# Side-chain replacements in an antibody against an FHA domain protein

The target is an FHA domain protein from Streptosporangiales: MNEVGRGGARWRAIVGADPAYYQYMVDQGMLDPERIVFPVGLRRRGVPLEGERVRVGRGNRARGLVPEIDLGGTGGDPAVSQIHAVLLARPGGTWVLIDPGSTNGTTINGTADPIGRDVAVPLNDGDRIYLGAWTVIILQKGWSR

The starting antibody Fv, with heavy chain (HC) and light chain (LC) each numbered sequentially: VH: QVQLVQSGGGVVQPGRSLKLSCLASGYTFKRYIMNWVKQRPGRGLEWIGRIAAKNDKTHYNQDFKDRFTISRDKSKNTLYLQMNSLRPEDTAVYYCARQDMDFLGDWGQGTLVTVSS VL: DIQMTQSPSTLSASVGDRVTITCKASENIDTELSWYQQKPGKAPKLLIYGASFLYTGVPSRFSGSGSGTDFTLTISSLQPDDFATYYCGQAYFYYFTFGQGTKVEVK

Folding the sequences together gives this model.
Amino acid sequence: MNEVGRGGARWRAIVGADPAYYQYMVDQGMLDPERIVFPVGLRRRGVPLEGERVRVGRGNRARGLVPEIDLGGTGGDPAVSQIHAVLLARPGGTWVLIDPGSTNGTTINGTADPIGRDVAVPLNDGDRIYLGAWTVIILQKGWSR
Amino acid sequence: QVQLVQSGGGVVQPGRSLKLSCLASGYTFKRYIMNWVKQRPGRGLEWIGRIAAKNDKTHYNQDFKDRFTISRDKSKNTLYLQMNSLRPEDTAVYYCARQDMDFLGDWGQGTLVTVSS
Amino acid sequence: DIQMTQSPSTLSASVGDRVTITCKASENIDTELSWYQQKPGKAPKLLIYGASFLYTGVPSRFSGSGSGTDFTLTISSLQPDDFATYYCGQAYFYYFTFGQGTKVEVK
């Protein structure tokens, strides 16, 4: 019985659509609810955070760019950049969030100010990353198997 | 640092109008939703309404929407509350506030309006 | 409209006490609950958002918990600066509604 482990706890990202965030974006005047409809019935999905880098975005299928957290294609978020955000592993098994210059910005935990471009933001268990028209990514630490 | 400086209050007779101002600084005013909140003396907080960041669309508490109008001048970084047909129950302190996603992170100092018959 | 009910309405306490204030929503609001502090003649000040996140600059003696309909604000060791009125608030469905307030006063 062999287990190849790293220091620190395992993490995953729970990806879904958040109705409060969607309504906030409508109330901001950033999207027209007649043109961008909230995806009722979209199921949450878990994505293990593995390796050194996890890219988040809608990608570019024509150029073969497929982010590890893919928010493009059918049922994707139309207000998400090709590479909207990046999660980077740090020594000790923690993760940071970086927005490399997304069009619409990235916010965390419901505060209105976007995170700074290329600024490393440490992530904690239960943190909520908001991006696009309705996308939330919830960080979960200590998730196993 | 976010600052919201309010003005325009005072004593008015019932049936008259008053326009409150809220001058914003320390952030990009046009990119944020702004709100007005009412507090009657010795009472709790009551939301009046808000104005959207991009298109200036407004939404109101039903109790206020026929007499109160929210507007802003993005070139002057100023939010307004126009109050018409004032009644004695409109006597209150009025706050402007900058909205985060679903809470009010920054508040003005408040403006007292007194409607005396 | 979602109604927010706080208890108690008034609470007498001494410096060093653990203080607990509750807020009940008339409908499920998930974790979209905020707590505000207000001193006489001053504007409300945000303490807690998302039921449990401390706002910038708020002392760690303040904490929040709960989800669904039942929420709690706790002050682990009351300080002289903490005598004030506390409000919960929510905006889950377009409208901000607030609790009626809890006054924390000197015993």
């Amino acid at each position: 019985m062999n287990e190849v482990g790293r220091g620190g706890a395992r993490w995953r990202a729970i990806v879904g659509a958040d109705p409060a965030y969607y309504q906030y974006m409508v109330d901001q005047g950033m999207l027209d609810p007649e043109r961008i409809v909230f995806p009722v019935g979209l199921r949450r999905r878990g994505v293990p955070l593995e390796g050194e880098r996890v890219r988040v975005g809608r990608g570019n299928r024509a150029r073969g760019l497929v982010p590890e957290i893919d928010l493009g294609g059918t049922g994707g978020d139309p207000a998400v950049s090709q590479i909207h955000a990046v999660l980077l592993a740090r020594p000790g098994g923690t993760w940071v969030l970086i927005d490399p210059g997304s069009t619409n910005g990235t916010t965390i935990n419901g505060t209105a100010d976007p995170i700074g471009r290329d600024v490393a933001v440490p992530l904690n268990d239960g943190d909520r990353i908001y991006l696009g028209a309705w996308t939330v990514i919830i960080l979960q630490k200590g998730w196993s198997r | 640092q976010v600052q919201l400086v309010q003005s325009g209050g005072g004593v008015v007779q019932p049936g008259r109008s008053l326009k409150l101002s809220c001058l914003a600084s320390g952030y990009t005013f046009k990119r944020y939703i702004m709100n007005w909140v009412k507090q009657r003396p010795g009472r709790g907080l009551e939301w009046i309404g808000r104005i959207a960041a991009k298109n200036d669309k407004t939404h109101y508490n039903q109790d206020f929407k026929d007499r109160f109008t929210i507007s802003r001048d993005k070139s002057k970084n100023t939010l307004y509350l126009q109050m018409n047909s004032l009644r004695p129950e409109d006597t209150a302190v009025y706050y402007c506030a900058r909205q985060d996603m679903d809470f009010l992170g920054d508040w003005g100092q408040g403006t007292l309006v007194t409607v005396s018959s | 409209d979602i109604q927010m009910t706080q208890s108690p309405s008034t609470l007498s306490a001494s410096v060093g006490d653990r203080v607990t204030i509750t807020c009940k929503a008339s409908e499920n609001i998930d974790t979209e609950l905020s707590w505000y502090q207000q001193k006489p003649g001053k504007a409300p000040k945000l303490l807690i958002y998302g039921a449990s996140f401390l706002y910038t600059g708020v002392p760690s003696r303040f904490s929040g918990s709960g989800s669904g309909t039942d929420f709690t604000l706790t002050i682990s060791s009351l300080q002289p600066d903490d005598f004030a009125t506390y409000y919960c608030g929510q905006a889950y469905f377009y409208y901000f509604t607030f609790g009626q307030g809890t006054k924390v006063e000197v015993k």

All structures and binding effects here are computed predictions, not measurements.

## Mutant 1

What does M to I at HC position 101 do?

Prediction: The mutant is far more likely to bind, by the model, and becomes the best design so far. In CDR-H3, isoleucine keeps methionine's contacts with target Y21, Y24 and Y130 and its backbone hydrogen bond to G110. Its stiffer, branched side chain may suit these aromatic surroundings. Nearby, HC A52 and A53 engage target D27, while HC R50 loses its salt bridge there.

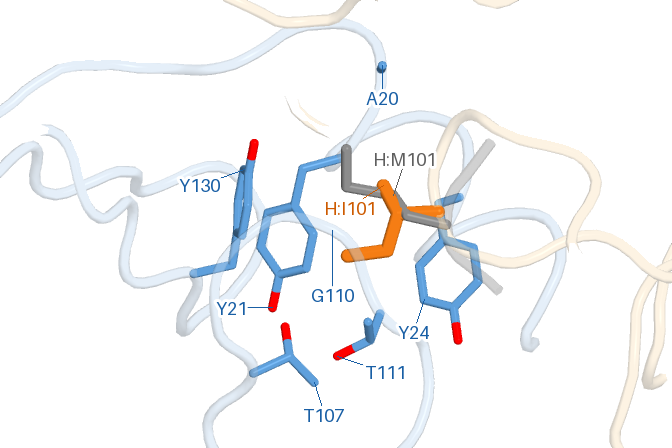
HC M101 (gray) replaced by I (orange), with target residues including Y21, Y24 and Y130 in blue. Each close-up shows one of several predicted models, with close polar atoms joined by dashes; the text goes by what most predictions agree on, which may be fewer bonds.

## Mutant 2

What happens with I to R at HC position 33 and E to D at LC position 32?

Prediction: The pair is expected to hurt. In CDR-H1, arginine gains a salt bridge to target D27 but gives up isoleucine's contact with Q28. In CDR-L1, the shorter aspartate loses target R128 yet stays near the like-charged D18. Either replacement could be responsible.

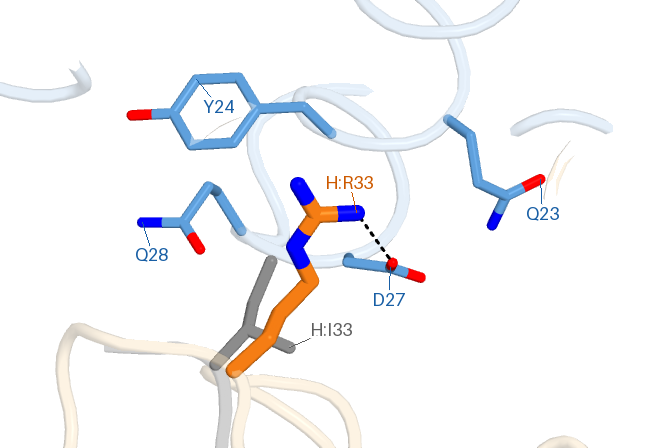
HC I33 replaced by R, beside target Y24, D27 and Q28.

## Mutant 3

How does Y to S at LC position 94 fare?

Prediction: It is predicted to be strongly deleterious. This CDR-L3 tyrosine lies along the target helix at A20, Q23, Y24 and D27, hydrogen-bonding to D27. Serine is probably too small to span that surface, though the mutant cannot be placed reliably.

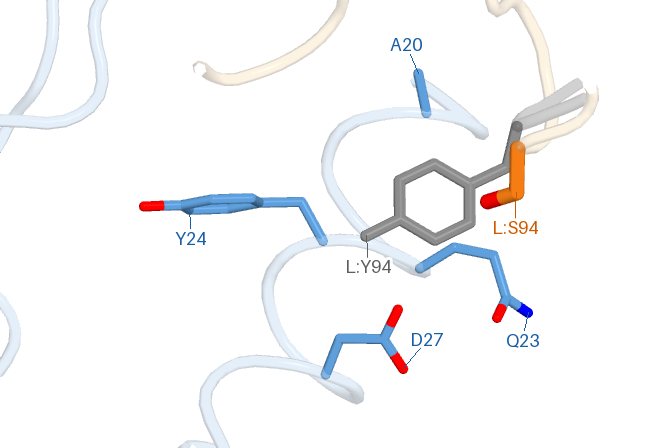
LC Y94 replaced by S, overlaid on the earlier pose near target A20, Q23, Y24 and D27.

## Mutant 4

What about E to F at LC position 32?

Prediction: Much weaker binding is predicted. Phenylalanine touches target D18 without glutamate's charge repulsion, but forfeits the salt bridge to R128. That bridge appears to be worth more than the repulsion costs.

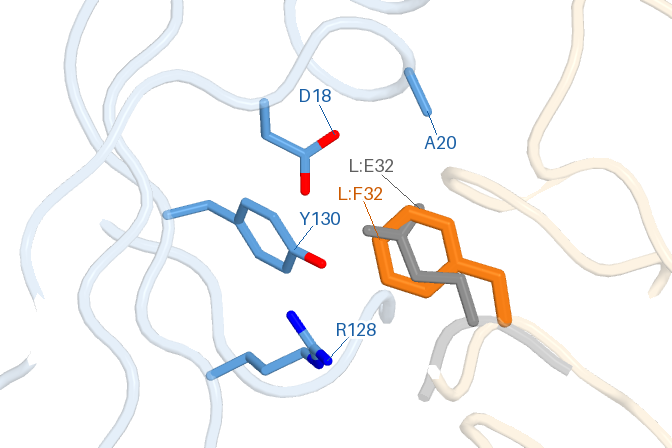
LC E32 replaced by F, near target D18 and R128.

## Mutant 5

What follows from D to F at HC position 102?

Prediction: The model finds this mutant less likely to bind. The CDR-H3 aspartate only grazes target A20 and G110, whereas phenylalanine rests against both, plus Y21 and Y130. However, HC I101 loses target Y130 and LC Y92 loses its backbone bond to A20, so the ring may displace useful contacts.

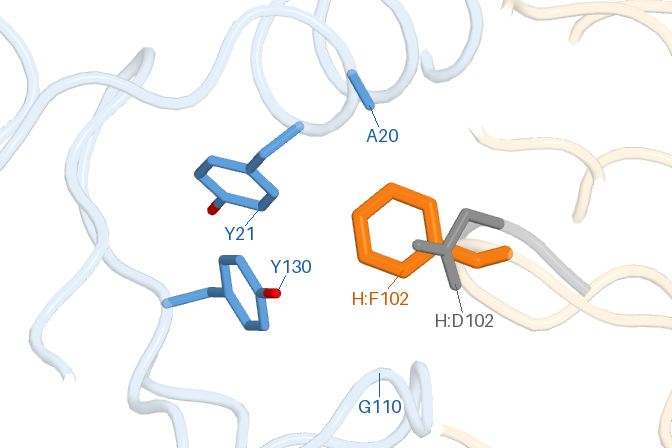
HC D102 replaced by F, among target A20, Y21, G110 and Y130.

## Mutant 6

And D to I at HC position 102?

Prediction: This is expected to hurt badly. Isoleucine brushes target A20 and G110 just as aspartate does, so direct contacts do not explain the result. Both replacements here remove a negative charge, which may matter.

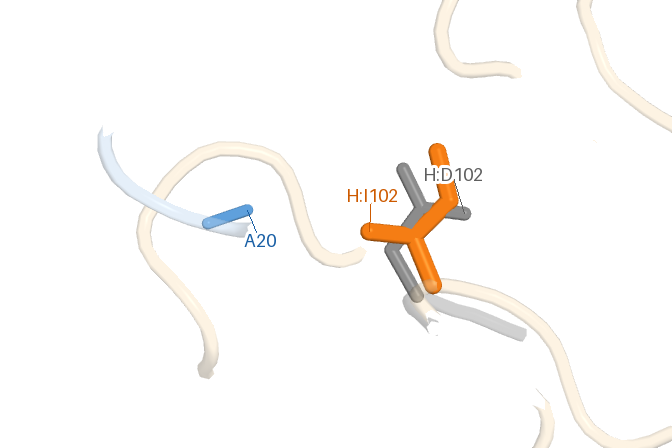
HC D102 replaced by I, near target A20.

## Mutant 7

What is the effect of K to N at HC position 54?

Prediction: The mutant is predicted to bind far more weakly. In CDR-H2, asparagine keeps lysine's contact with target G29 and adds a hydrogen bond to the Q28 backbone. Meanwhile LC Y94 loses target A20 and Y24, hinting at an unfavorable shift across the interface.

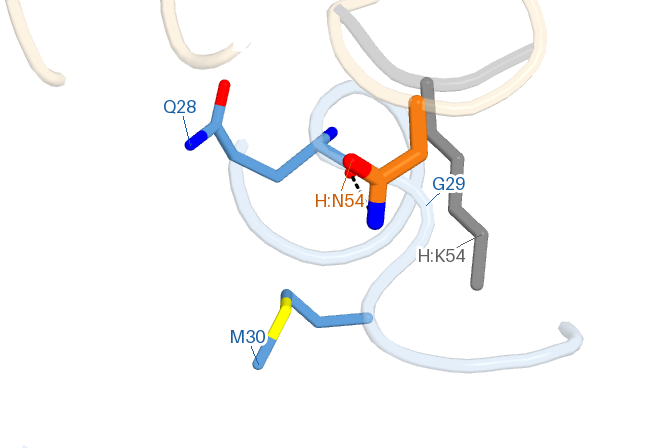
HC K54 replaced by N, beside target Q28, G29 and M30.

## Mutant 8

How do Y to R at HC position 32 and Y to W at LC position 92 fare together?

Prediction: The combination is predicted to be about neutral and is not carried forward. In CDR-H1, a hydrogen bond to target D113 becomes a salt bridge. In CDR-L3, tryptophan preserves tyrosine's contact with target P19 and backbone bond to A20, so both positions seem to keep their roles.

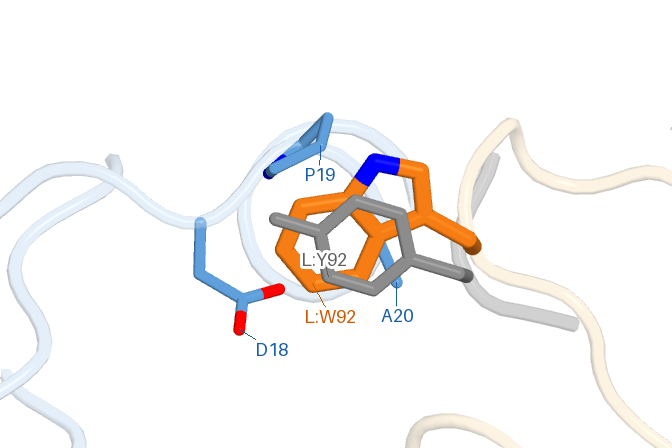
LC Y92 replaced by W, near target D18, P19 and A20.

## Mutant 9

What comes of A to Y at HC position 52 with D to W at LC position 30?

Prediction: Binding becomes far less likely, by the model. The CDR-H2 alanine sits against target D27, and the CDR-L1 aspartate pairs with target R44 and R128. Crowding or lost charge could explain the outcome, but the mutant's placement is too uncertain to tell.

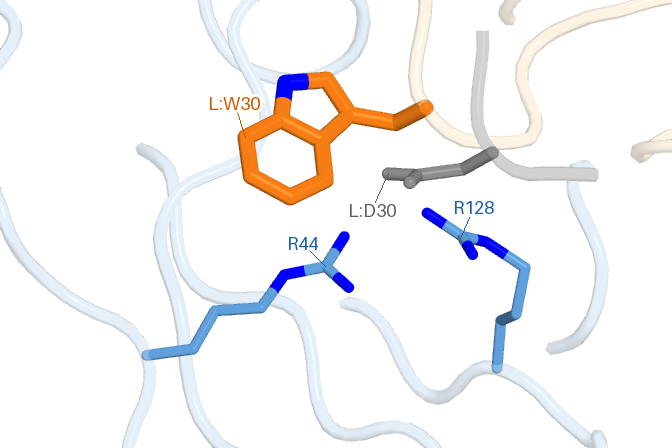
LC D30 replaced by W, with target R44 and R128.

## Mutant 10

What does F to L at HC position 103 do?

Prediction: A strongly deleterious effect is predicted. The CDR-H3 phenylalanine covers target G110 and T111, while leucine only skims N109 and G110. A broad, flat ring probably fits this loop better.

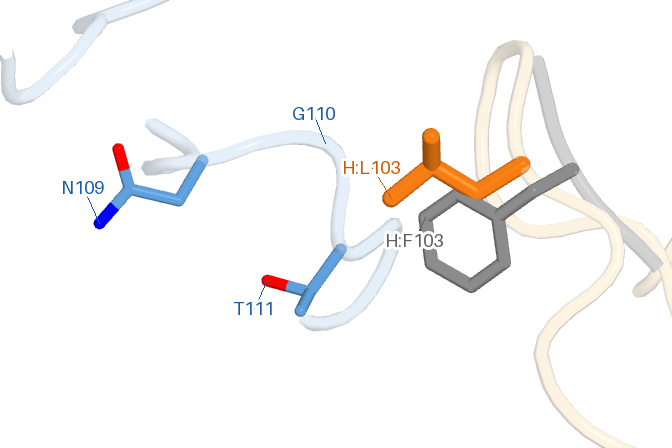
HC F103 replaced by L, beside target N109, G110 and T111.

## Mutant 11

What happens with T to V at LC position 31 and Y to L at LC position 94?

Prediction: Together they are expected to hurt considerably. In CDR-L1, valine meets target R128 more closely than threonine, but LC E32 loses its salt bridge there. Of tyrosine's helix contacts, leucine retains only target Q23. Either loss could contribute.

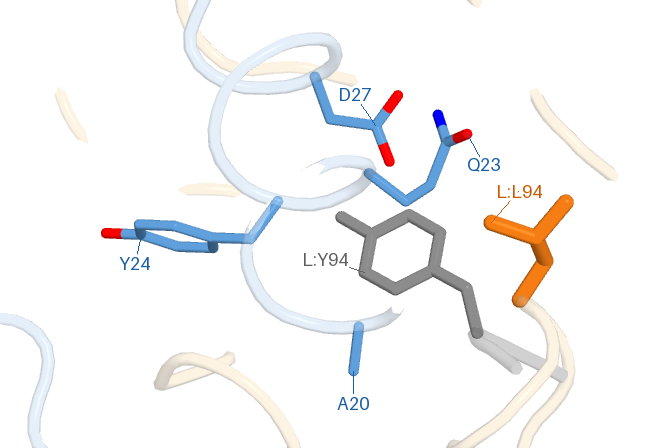
LC Y94 replaced by L, with target A20, Q23, Y24 and D27.

## Mutant 12

What if F to L at HC position 103 accompanies F to D at LC position 93?

Prediction: The pair is predicted to bind much more weakly. Leucine touches target G110 but loses T111, and the CDR-L3 aspartate abandons phenylalanine's contact with target P19. Leucine alone is already costly, leaving aspartate's share unclear.

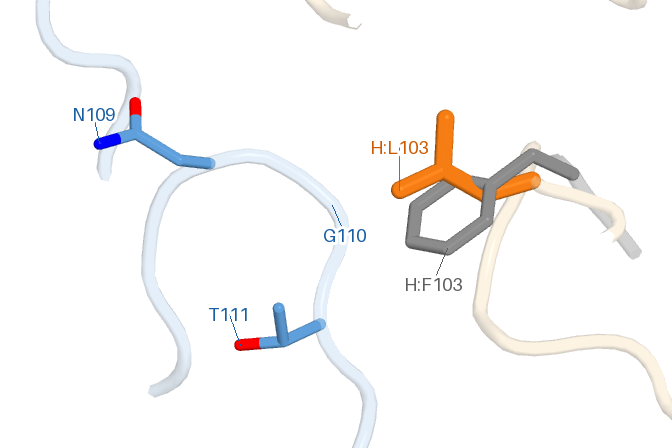
HC F103 replaced by L, near target N109, G110 and T111.

## Mutant 13

How about A to L at HC position 52 and E to Q at LC position 32?

Prediction: By the model, this mutant is much less likely to bind. Leucine adds bulk where alanine meets target D27, and glutamine removes the charge that pairs with target R128. Without a dependable pose, both explanations remain tentative.

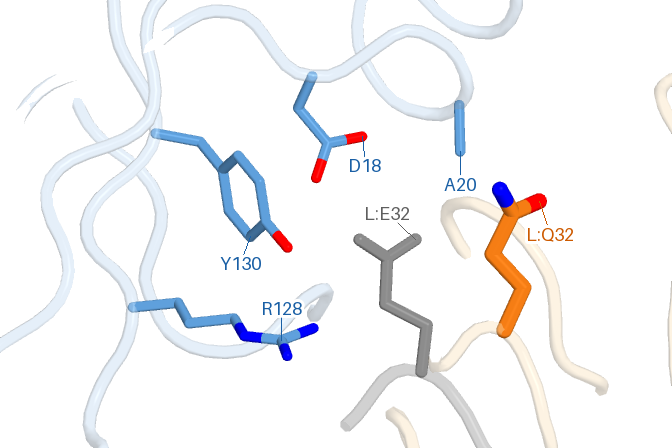
LC E32 replaced by Q, with target D18 and R128.

## Mutant 14

What results from D to E at LC position 30 and F to I at LC position 53?

Prediction: This mutant is predicted to bind more tightly and becomes the best design so far. Glutamate keeps the salt bridge to target R44 and escapes the like-charged D18. It releases target R128, which now pairs with HC D102. In CDR-L2, isoleucine preserves phenylalanine's contact with target N109. The rearranged charges may explain the gain, but neither replacement is tested alone.

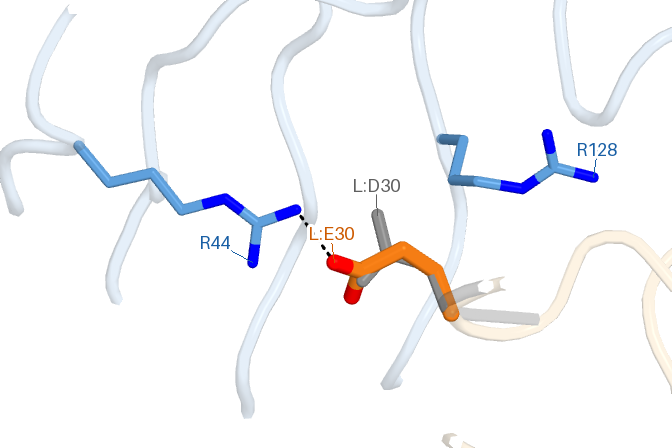
LC D30 replaced by E, beside target R44 and R128.

## Mutant 15

What do T to D at LC position 31 and Y to I at LC position 94 do?

Prediction: They are predicted to be highly deleterious, and no trustworthy pose emerges. Aspartate adds another acid where threonine grazes target R128. Isoleucine lacks the ring and hydroxyl that tyrosine offers the target helix, a plausible cause given the other replacements at this position.

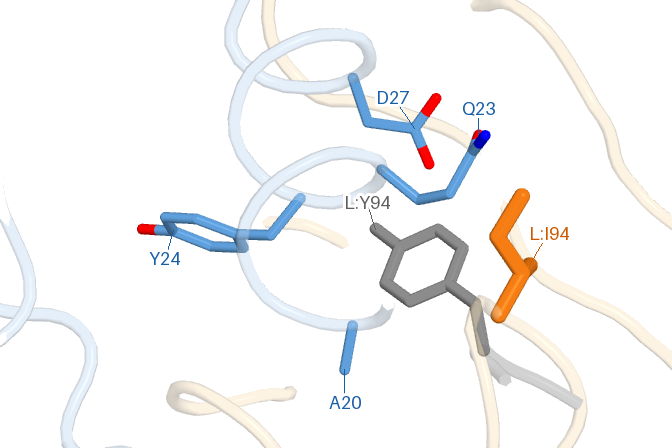
LC Y94 replaced by I, overlaid on the earlier pose near target A20, Q23, Y24 and D27.

## Mutant 16

What is the effect of Y to I at LC position 92 and F to L at LC position 93?

Prediction: The pair is expected to hurt greatly. Both original rings lean on target P19, whereas their replacements merely brush A20, and the backbone bond to A20 disappears. Aromatic rings often stack well against proline, which may explain the loss.

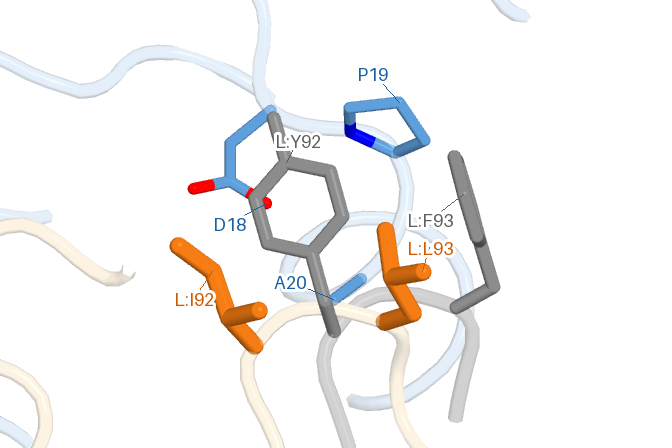
LC Y92 replaced by I and F93 by L, near target D18, P19 and A20.

## Mutant 17

How do Q to N at HC position 99 and D to Q at HC position 102 fare?

Prediction: Far weaker binding is predicted. Position 99 in CDR-H3 makes only glancing contact either way. Glutamine at 102 trades the salt bridge to target R128 for a hydrogen bond to Y130. Losing that charge is a likely cause, consistent with the other replacements at 102.

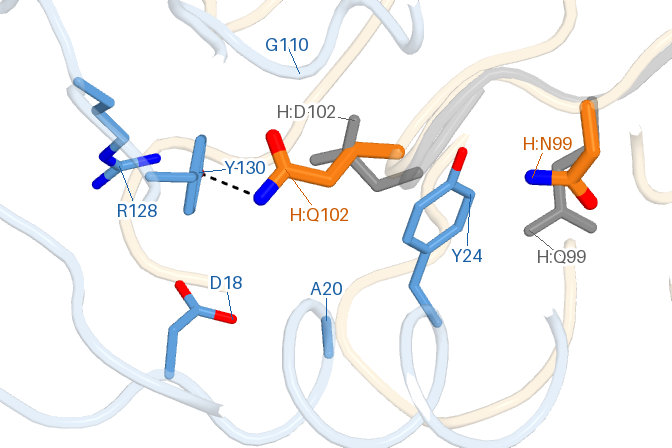
HC Q99 replaced by N and D102 by Q, with target residues including Y24, R128 and Y130.

## What the target wants from a binder

The best design overall is mutant 14, combining HC I101, LC E30 and LC I53. Its modelled interface is confident, and it is predicted to bind far more tightly than the start.

Final sequence: VH: QVQLVQSGGGVVQPGRSLKLSCLASGYTFKRYIMNWVKQRPGRGLEWIGRIAAKNDKTHYNQDFKDRFTISRDKSKNTLYLQMNSLRPEDTAVYYCARQDIDFLGDWGQGTLVTVSS VL: DIQMTQSPSTLSASVGDRVTITCKASENIETELSWYQQKPGKAPKLLIYGASILYTGVPSRFSGSGSGTDFTLTISSLQPDDFATYYCGQAYFYYFTFGQGTKVEVK

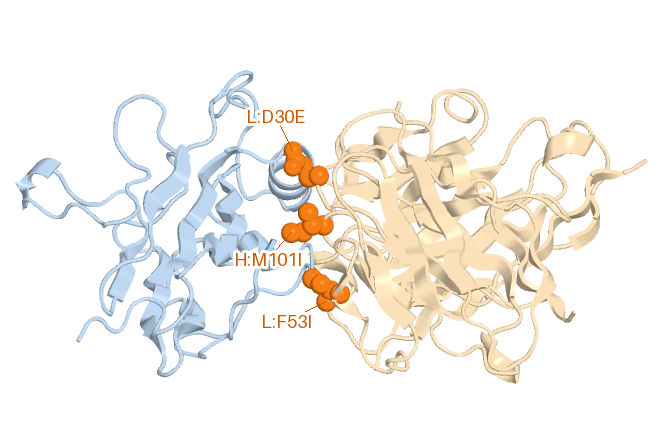
The final complex, with the target pale blue, the binder pale orange and the changed side chains as orange spheres.

The predictions favor a branched hydrophobic residue, isoleucine, at HC 101 among target Y21, Y24 and Y130. They favor aromatic rings at HC 103 over the target's G110–T111 loop and at LC 92 and 93 around P19, with tyrosine at LC 94 along the helix. Acids suit the target's arginines: LC E30 for R44, and LC E32 and HC D102 for R128.

The predictions argue against shrinking those rings, neutralizing those acids or replacing HC K54 with asparagine. Bulk at HC 52 also looks risky, although it is tested only alongside other replacements. Avoid adding a local contact at the expense of established ones elsewhere.